Edits to a nanobody against a DUF4325 domain-containing protein

The target is a DUF4325 domain-containing protein from Flavobacteriales.

Target sequence: MEINLGDFKNSYSSVFTGRPQGKLARQKLNLDKIDNSSEVIYVIIPDGVSSINPSFFLGLFFDSYKKLKDKFNTKYKFKFLSNNPETINVLQENINDALRNAHNSVNVDFNNLFKL

Starting nanobody, numbered sequentially: QVQLVESGGGLVQTGDSLRLSCAASGRTFDIFAMGWFRQAPGKERELVAAILAGDGRTYYADFAKGRFTISRDNAKNMLYLRMSSLKPEDTAVYYCAARVETFPGGTKRSEYYWGQGTQVTVSS

A model of the two together, with the target as the first chain:
Amino acid sequence: MEINLGDFKNSYSSVFTGRPQGKLARQKLNLDKIDNSSEVIYVIIPDGVSSINPSFFLGLFFDSYKKLKDKFNTKYKFKFLSNNPETINVLQENINDALRNAHNSVNVDFNNLFKL
Amino acid sequence: QVQLVESGGGLVQTGDSLRLSCAASGRTFDIFAMGWFRQAPGKERELVAAILAGDGRTYYADFAKGRFTISRDNAKNMLYLRMSSLKPEDTAVYYCAARVETFPGGTKRSEYYWGQGTQVTVSS
Repeated sequence: MEINLGDFKNSYSSVFTGRPQGKLARQKLNLDKIDNSSEVIYVIIPDGVSSINPSFFLGLFFDSYKKLKDKFNTKYKFKFLSNNPETINVLQENINDALRNAHNSVNVDFNNLFKL
Repeated sequence: QVQLVESGGGLVQTGDSLRLSCAASGRTFDIFAMGWFRQAPGKERELVAAILAGDGRTYYADFAKGRFTISRDNAKNMLYLRMSSLKPEDTAVYYCAARVETFPGGTKRSEYYWGQGTQVTVSS
């Protein structure tokens, strides 16, 4: 099954950003239901996207990551339609940064949660 | 920005219960965690309890375990601390705190916000 993120990009921007925008995309894609399925999901990143801000990614996928944990990368596969290798590397690093944040958010150290 | 306003403090007697409230406003969607701190005269500010915005996991300082309960109403953007079996040593200014996480330019940024505090005085 494929989902294309192109419908959730601002037409004036090459960037996915905003945690509320990511949560809205999650709702429209019905990912809560999809997470219960056994299907592998191919997430299509359309040509013309230059970056995915981790806030958008976490709005879209944090609840999936929390449920699936180590199985997240088995469930969701990212495909980049760009022909530019540098753009693909940036997009992959954006996703990797968001997944590291998700991992750290699940494994919180309460002793260092706040700065005085 | 996030603004935090505490209420519900006051003068009570040993053994009483009291509920503190904290109203959060502004960019509350990005709140990662909230907590209650307290500061008695001449002492350092110390963590009382914390709660994670995402899944509601909680943490309590040893002195609070079994007596205090932290909770959050996401729909109203309210944080609560229910305090029971109060003792004179619980006398302090109680502060609401929030940790906000955003990704300006793709890099994680943590910001910390504090309320002005509400006084709790427990008489013997």

All structures and binding effects are computed predictions, not measurements.

The first variant changes binder phenylalanine 32 to isoleucine and arginine 57 to proline. The model predicts a weaker interface. Phe32 lay against target Ser105 and Leu113, and Arg57 hydrogen-bonded to the backbone of target Ser105 and Val106. Proline cannot donate such bonds, but the variant has no reliable pose to confirm the cause. The starting sequence remains the working design.

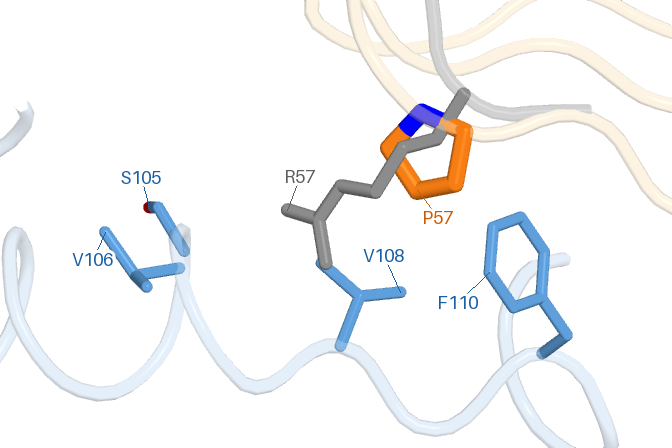
Arginine 57 to proline near target Ser105 and Val106, with the old side chain gray, the new one orange and the target blue. Each close-up shows one of several predicted models, with close polar atoms joined by dashes; the discussion ignores those that don't recur across predictions.

With glycine 35 to alanine and tyrosine 112 to phenylalanine, predicted binding worsens. Binder Gly35 grazed target Phe114, while Tyr112 rested on target Phe114 and Lys115. The added methyl or the lost hydroxyl could be responsible, and the uncertain pose cannot distinguish them.

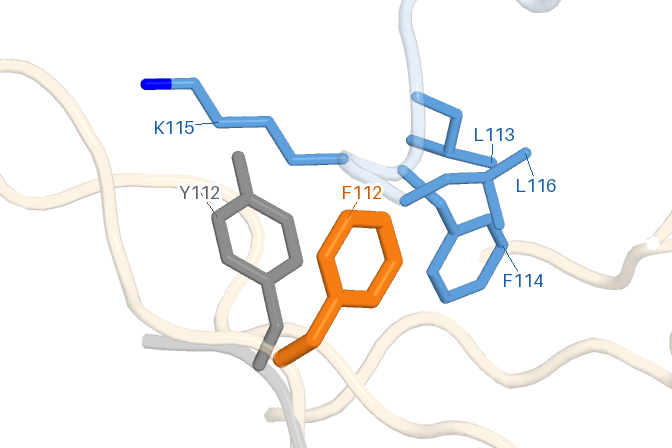
Tyrosine 112 to phenylalanine beside target Phe114 and Lys115.

The variant with phenylalanine 29 to tryptophan and tyrosine 112 to aspartate is predicted to perform on a par with the working design. Binder residue 29 leaves target Pro20 and only brushes target Asn53, Pro54 and Ser55. Asp112 keeps the contact with target Phe114 and hydrogen-bonds to the Lys115 backbone. Gains and losses elsewhere may cancel, and neither edit is kept.

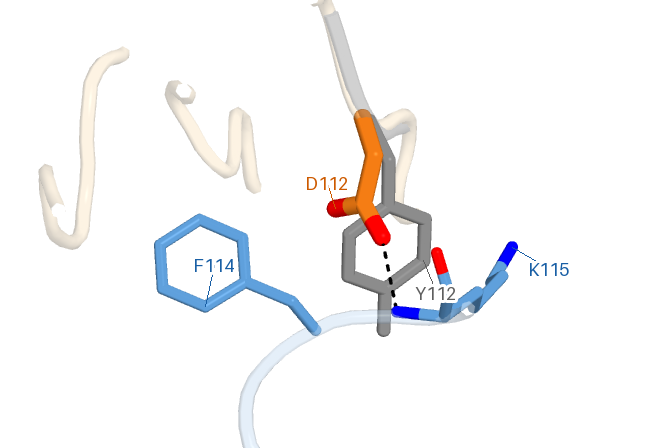
Tyrosine 112 to aspartate beside target Phe114 and Lys115.

The expected effect on affinity of aspartate 55 to isoleucine with lysine 108 to leucine is beneficial. Binder Asp55 touched target Lys66, whereas Ile55 settles against target Leu58, Phe62 and Ser105 and makes a backbone hydrogen bond to Arg19. Binder residue 108 has little contact before or after. Covering the nonpolar patch is the likelier source of the gain, though binder Phe32 also gains contacts and Phe103 loses some. Both edits enter the working design.

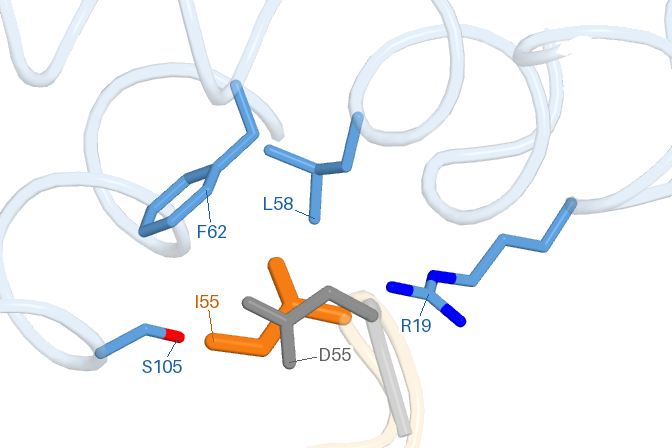
Aspartate 55 to isoleucine among target Arg19, Leu58, Phe62 and Ser105.

Changing tyrosine 59 to phenylalanine and glycine 106 to alanine seems to hurt predicted binding badly. Binder Tyr59 lay on target Phe110, and Gly106 skimmed target Arg100. No dependable pose emerges, and the old contacts do not explain so large a loss.

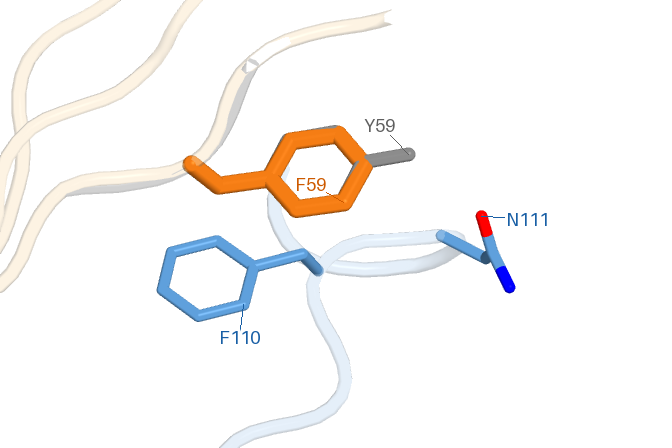
Tyrosine 59 to phenylalanine beside target Phe110 and Asn111.

According to the model, isoleucine 55 to aspartate with arginine 99 to histidine greatly weakens the interface. Binder Arg99 hydrogen-bonded to the backbone of target Leu113 and lay against Leu113 and Phe114. The variant cannot be placed reliably, but a charge at binder position 55 would be a poor match for target Leu58 and Phe62.

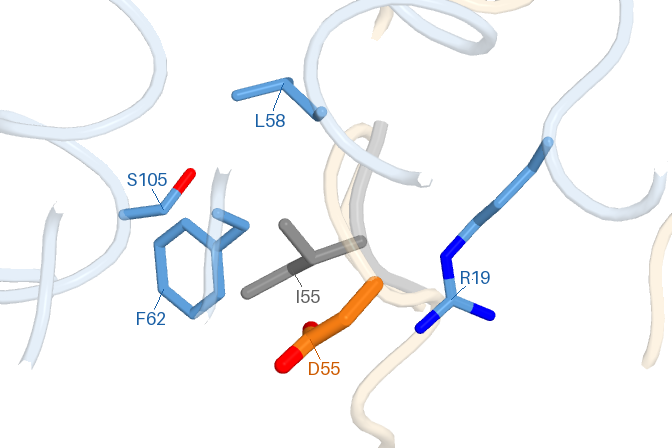
Isoleucine 55 to aspartate near target Leu58 and Phe62.

Predicted binding with isoleucine 55 to valine and tyrosine 59 to arginine worsens sharply. Valine offers less surface to target Leu58 and Phe62, and arginine replaces the ring that met target Phe110. Either could matter, and the pose is unresolved.

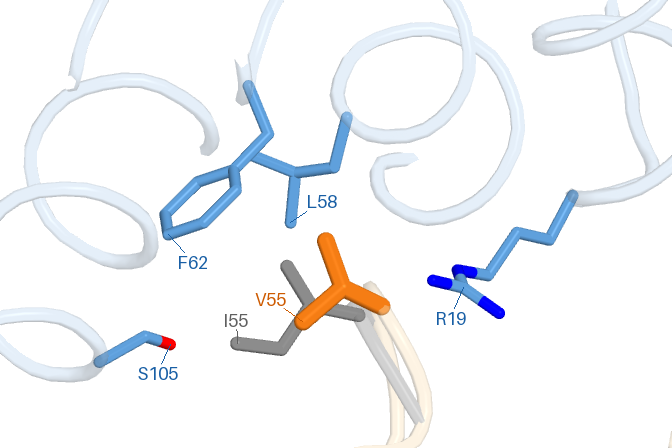
Isoleucine 55 to valine near target Leu58 and Phe62.

The form carrying glutamate 101 to isoleucine and tyrosine 112 to arginine performs far worse than the working design in the model. Isoleucine cannot reproduce the hydrogen bond from binder Glu101 to target Asn104, and Arg112 would bring a positive charge near target Lys115. Without a trustworthy pose, both explanations are tentative.

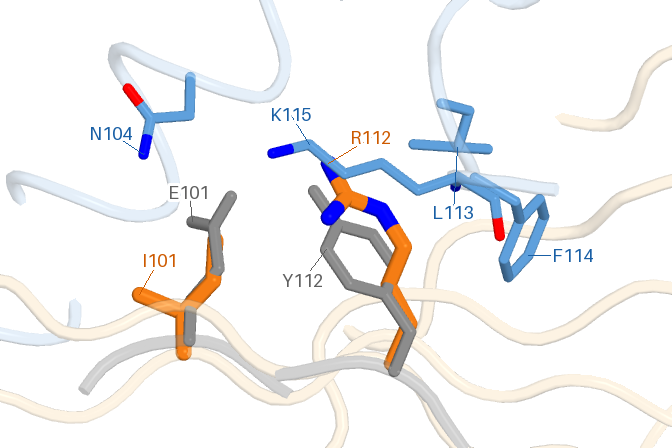
Tyrosine 112 to arginine and glutamate 101 to isoleucine near target Asn104, Phe114 and Lys115.

For glycine 35 to valine with leucine 52 to valine, the expected effect on affinity is strongly detrimental. Binder Leu52 reached target Ser105, Val108 and Phe110. The binding mode is uncertain, but valine may be too short there, and too bulky at binder position 35 beside target Phe114.

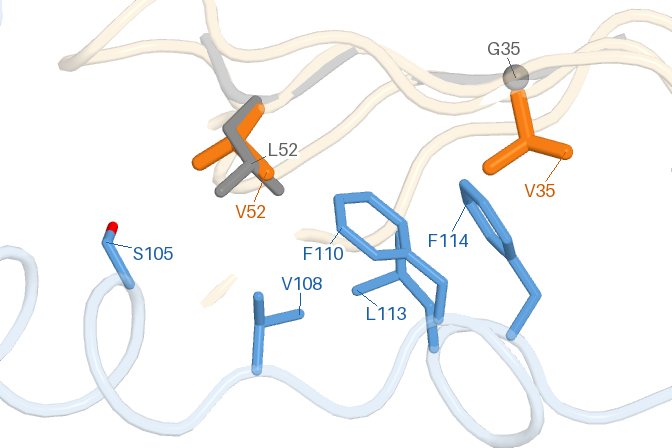
Leucine 52 to valine and glycine 35 to valine near target Val108, Phe110 and Phe114.

The pairing of glycine 35 to aspartate and glycine 106 to isoleucine appears very damaging to predicted binding, and gives no reliable pose. These binder glycines lay just within reach of target Phe114 and Arg100, respectively. Side chains may crowd those spots or disturb the binder's backbone.

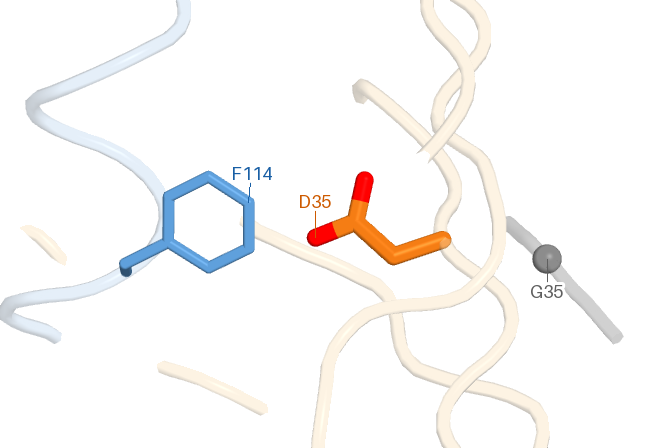
Glycine 35 to aspartate beside target Phe114.

The model indicates that arginine 99 to histidine with phenylalanine 103 to arginine strengthens the interface. Binder His99 preserves the hydrogen bond to the target Leu113 backbone and the contacts with Leu113 and Phe114. Binder Phe103 leaned on target Asp97 and Arg100; Arg103 forms a salt bridge with Asp97, which plausibly outweighs repulsion from Arg100. Binder Leu108 also comes to rest on target Arg100. Both edits are carried forward, and the tolerance of His99 points to Asp55 in their earlier pairing.

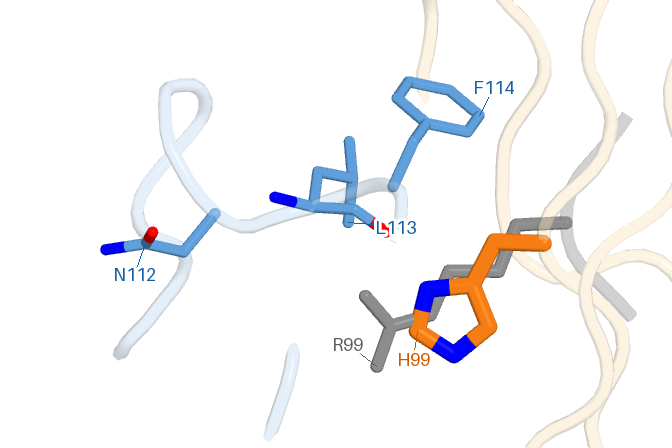
Arginine 99 to histidine beside target Leu113 and Phe114.

With isoleucine 55 to asparagine and histidine 99 to asparagine, computed binding falls steeply. The pose is undetermined, but a small polar amide seems ill suited to replace either Ile55 on target Leu58 and Phe62 or His99 on target Leu113 and Phe114.

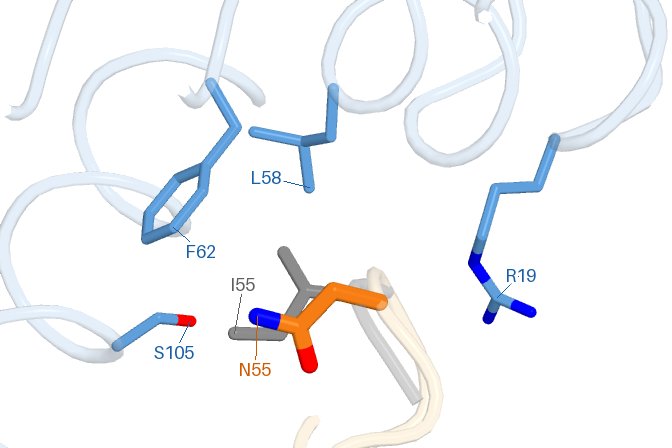
Isoleucine 55 to asparagine near target Leu58 and Phe62.

The variant with glycine 35 to phenylalanine and isoleucine 55 to phenylalanine is predicted to do far worse than the working design, and has no credible pose. A ring may be too large beside target Phe114, or the wrong shape for target Leu58 and Phe62 despite being nonpolar.

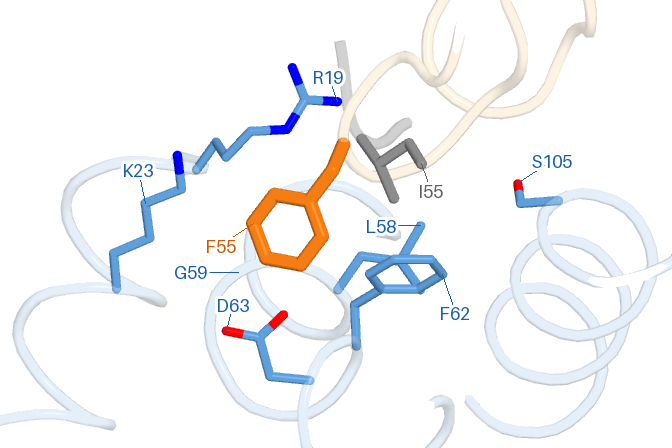
Isoleucine 55 to phenylalanine among target Arg19, Leu58, Gly59 and Phe62.

The predicted effect on affinity of alanine 53 to asparagine with glycine 56 to serine is detrimental. Binder Ala53 made a backbone hydrogen bond to target Arg19, while Asn53 has no lasting contact. Ser56 hydrogen-bonds to Arg19 where glycine only brushed it, but this apparently does not compensate.

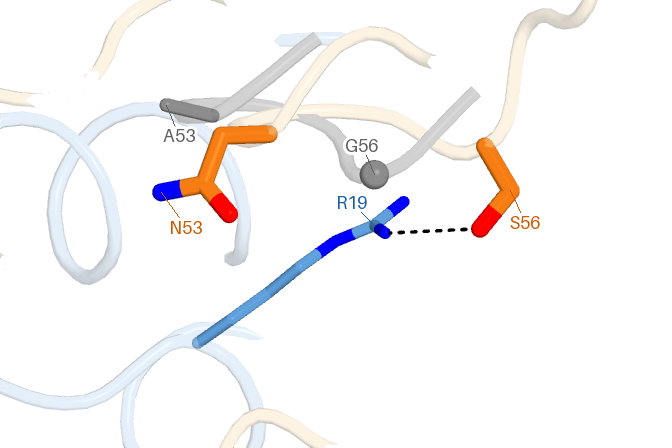
Alanine 53 to asparagine and glycine 56 to serine beside target Arg19.

Changing histidine 99 to tryptophan and arginine 103 to lysine seems to harm modelled binding severely. Tryptophan may overfill the space by target Leu113 and Phe114, and lysine, though still positive, may pair less well with target Asp97. No firm pose is available to test either idea.

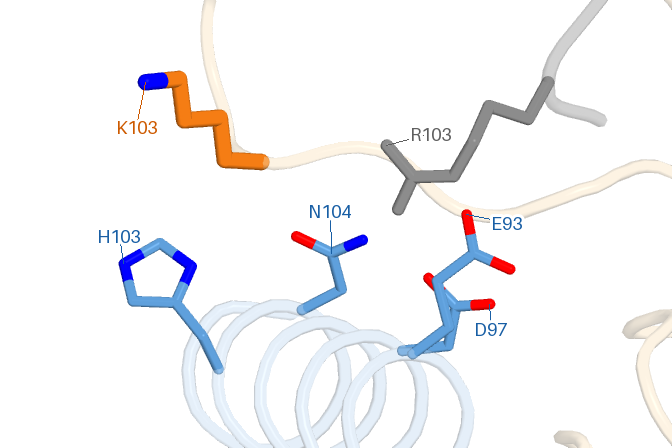
Arginine 103 to lysine near target Glu93 and Asp97.

In the model, glycine 54 to glutamate with glutamate 101 to valine leaves the interface about as strong as before. Binder Glu54 retains the backbone hydrogen bond to target Arg19, hydrogen-bonds to target Ser55, and lies against Ser55 and Leu58. Val101 gives up the salt bridge that Glu101 now makes with target Arg100. The effects may offset each other, and the working design is unchanged.

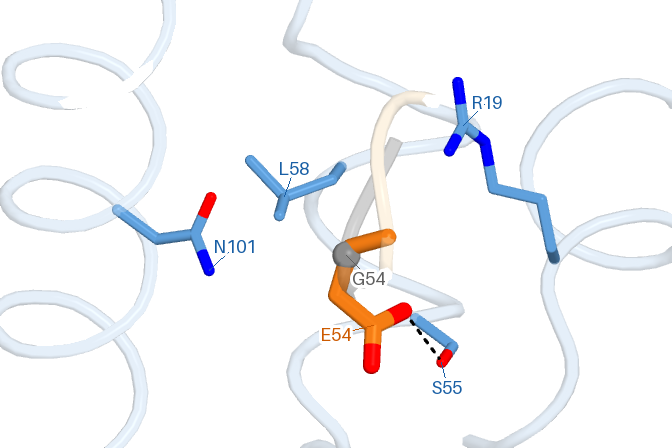
Glycine 54 to glutamate among target Arg19, Ser55 and Leu58.

Predicted binding with isoleucine 55 to aspartate and tyrosine 112 to aspartate worsens greatly, leaving no reliable pose. Nonpolar surface is withdrawn from target Leu58, Phe62 and Phe114. Both aspartates were present in the third variant without a predicted penalty, so the edited design may have come to depend on Ile55.

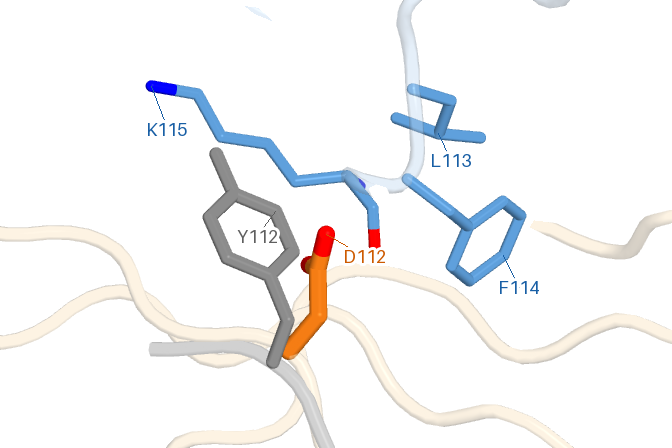
Tyrosine 112 to aspartate near target Phe114 and Lys115.

The form with glycine 54 to isoleucine and tyrosine 59 to histidine is predicted to outperform the working design. Binder Ile54 keeps the backbone hydrogen bond to target Arg19 and adds packing on target Pro54, Ser55 and Leu58. His59 takes over the tyrosine's contact with target Phe110, while binder Ile55 loses touch with target Ser105. The wider nonpolar cover probably explains the gain, although neither edit is tested alone. Both are kept.

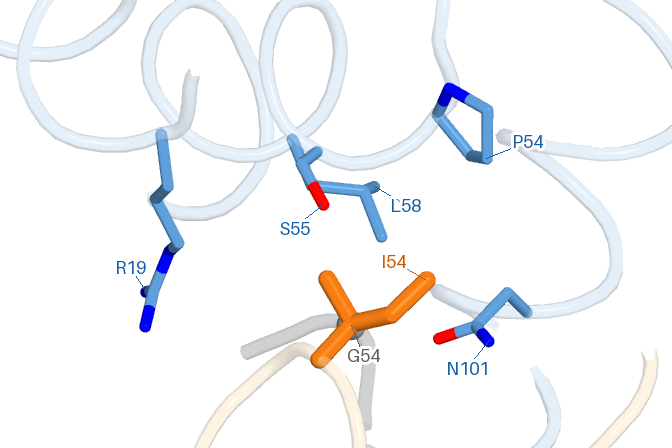
Glycine 54 to isoleucine among target Arg19, Pro54, Ser55 and Leu58.

This variant is the best overall, with a confidently modelled interface and far better predicted binding than the start. It carries Ile54, Ile55, His59, His99, Arg103 and Leu108.

Final sequence: QVQLVESGGGLVQTGDSLRLSCAASGRTFDIFAMGWFRQAPGKERELVAAILAIIGRTHYADFAKGRFTISRDNAKNMLYLRMSSLKPEDTAVYYCAAHVETRPGGTLRSEYYWGQGTQVTVSS

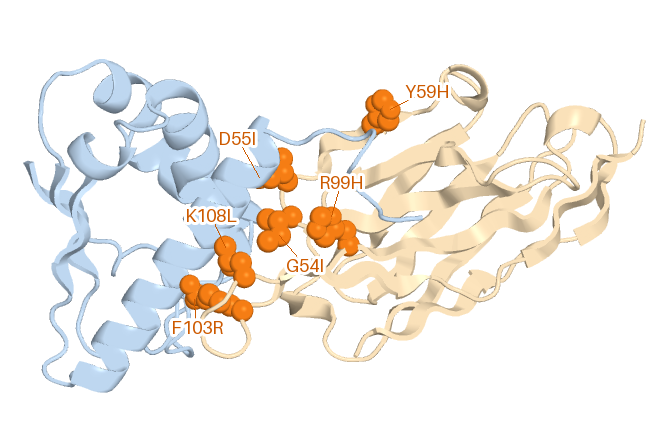
The final complex, with the target pale blue, the binder pale orange and the changed side chains as orange spheres.

The predictions favor a binder that covers two nonpolar regions of this target. On the helical patch around target Pro54, Leu58 and Phe62, they favor isoleucines at binder positions 54 and 55, whose backbones hydrogen-bond to target Arg19. Along the target's terminal loop, they favor Leu52 and a ring such as histidine at 59 against Phe110, with binder Phe32, Phe37, His99, Tyr112 and Trp114 covering the stretch from Leu113 to Leu116. Binder position 99 suits histidine or arginine, which bond to the target Leu113 backbone, and position 103 suits an arginine paired with target Asp97.

The predictions disfavor replacing binder Gly35, Gly106 or Ile55, shortening Leu52, and placing asparagine or tryptophan at position 99. Because every edit was made in a pair, these cautions are inferences, best supported at positions 35 and 55, where several different replacements all accompany predicted losses.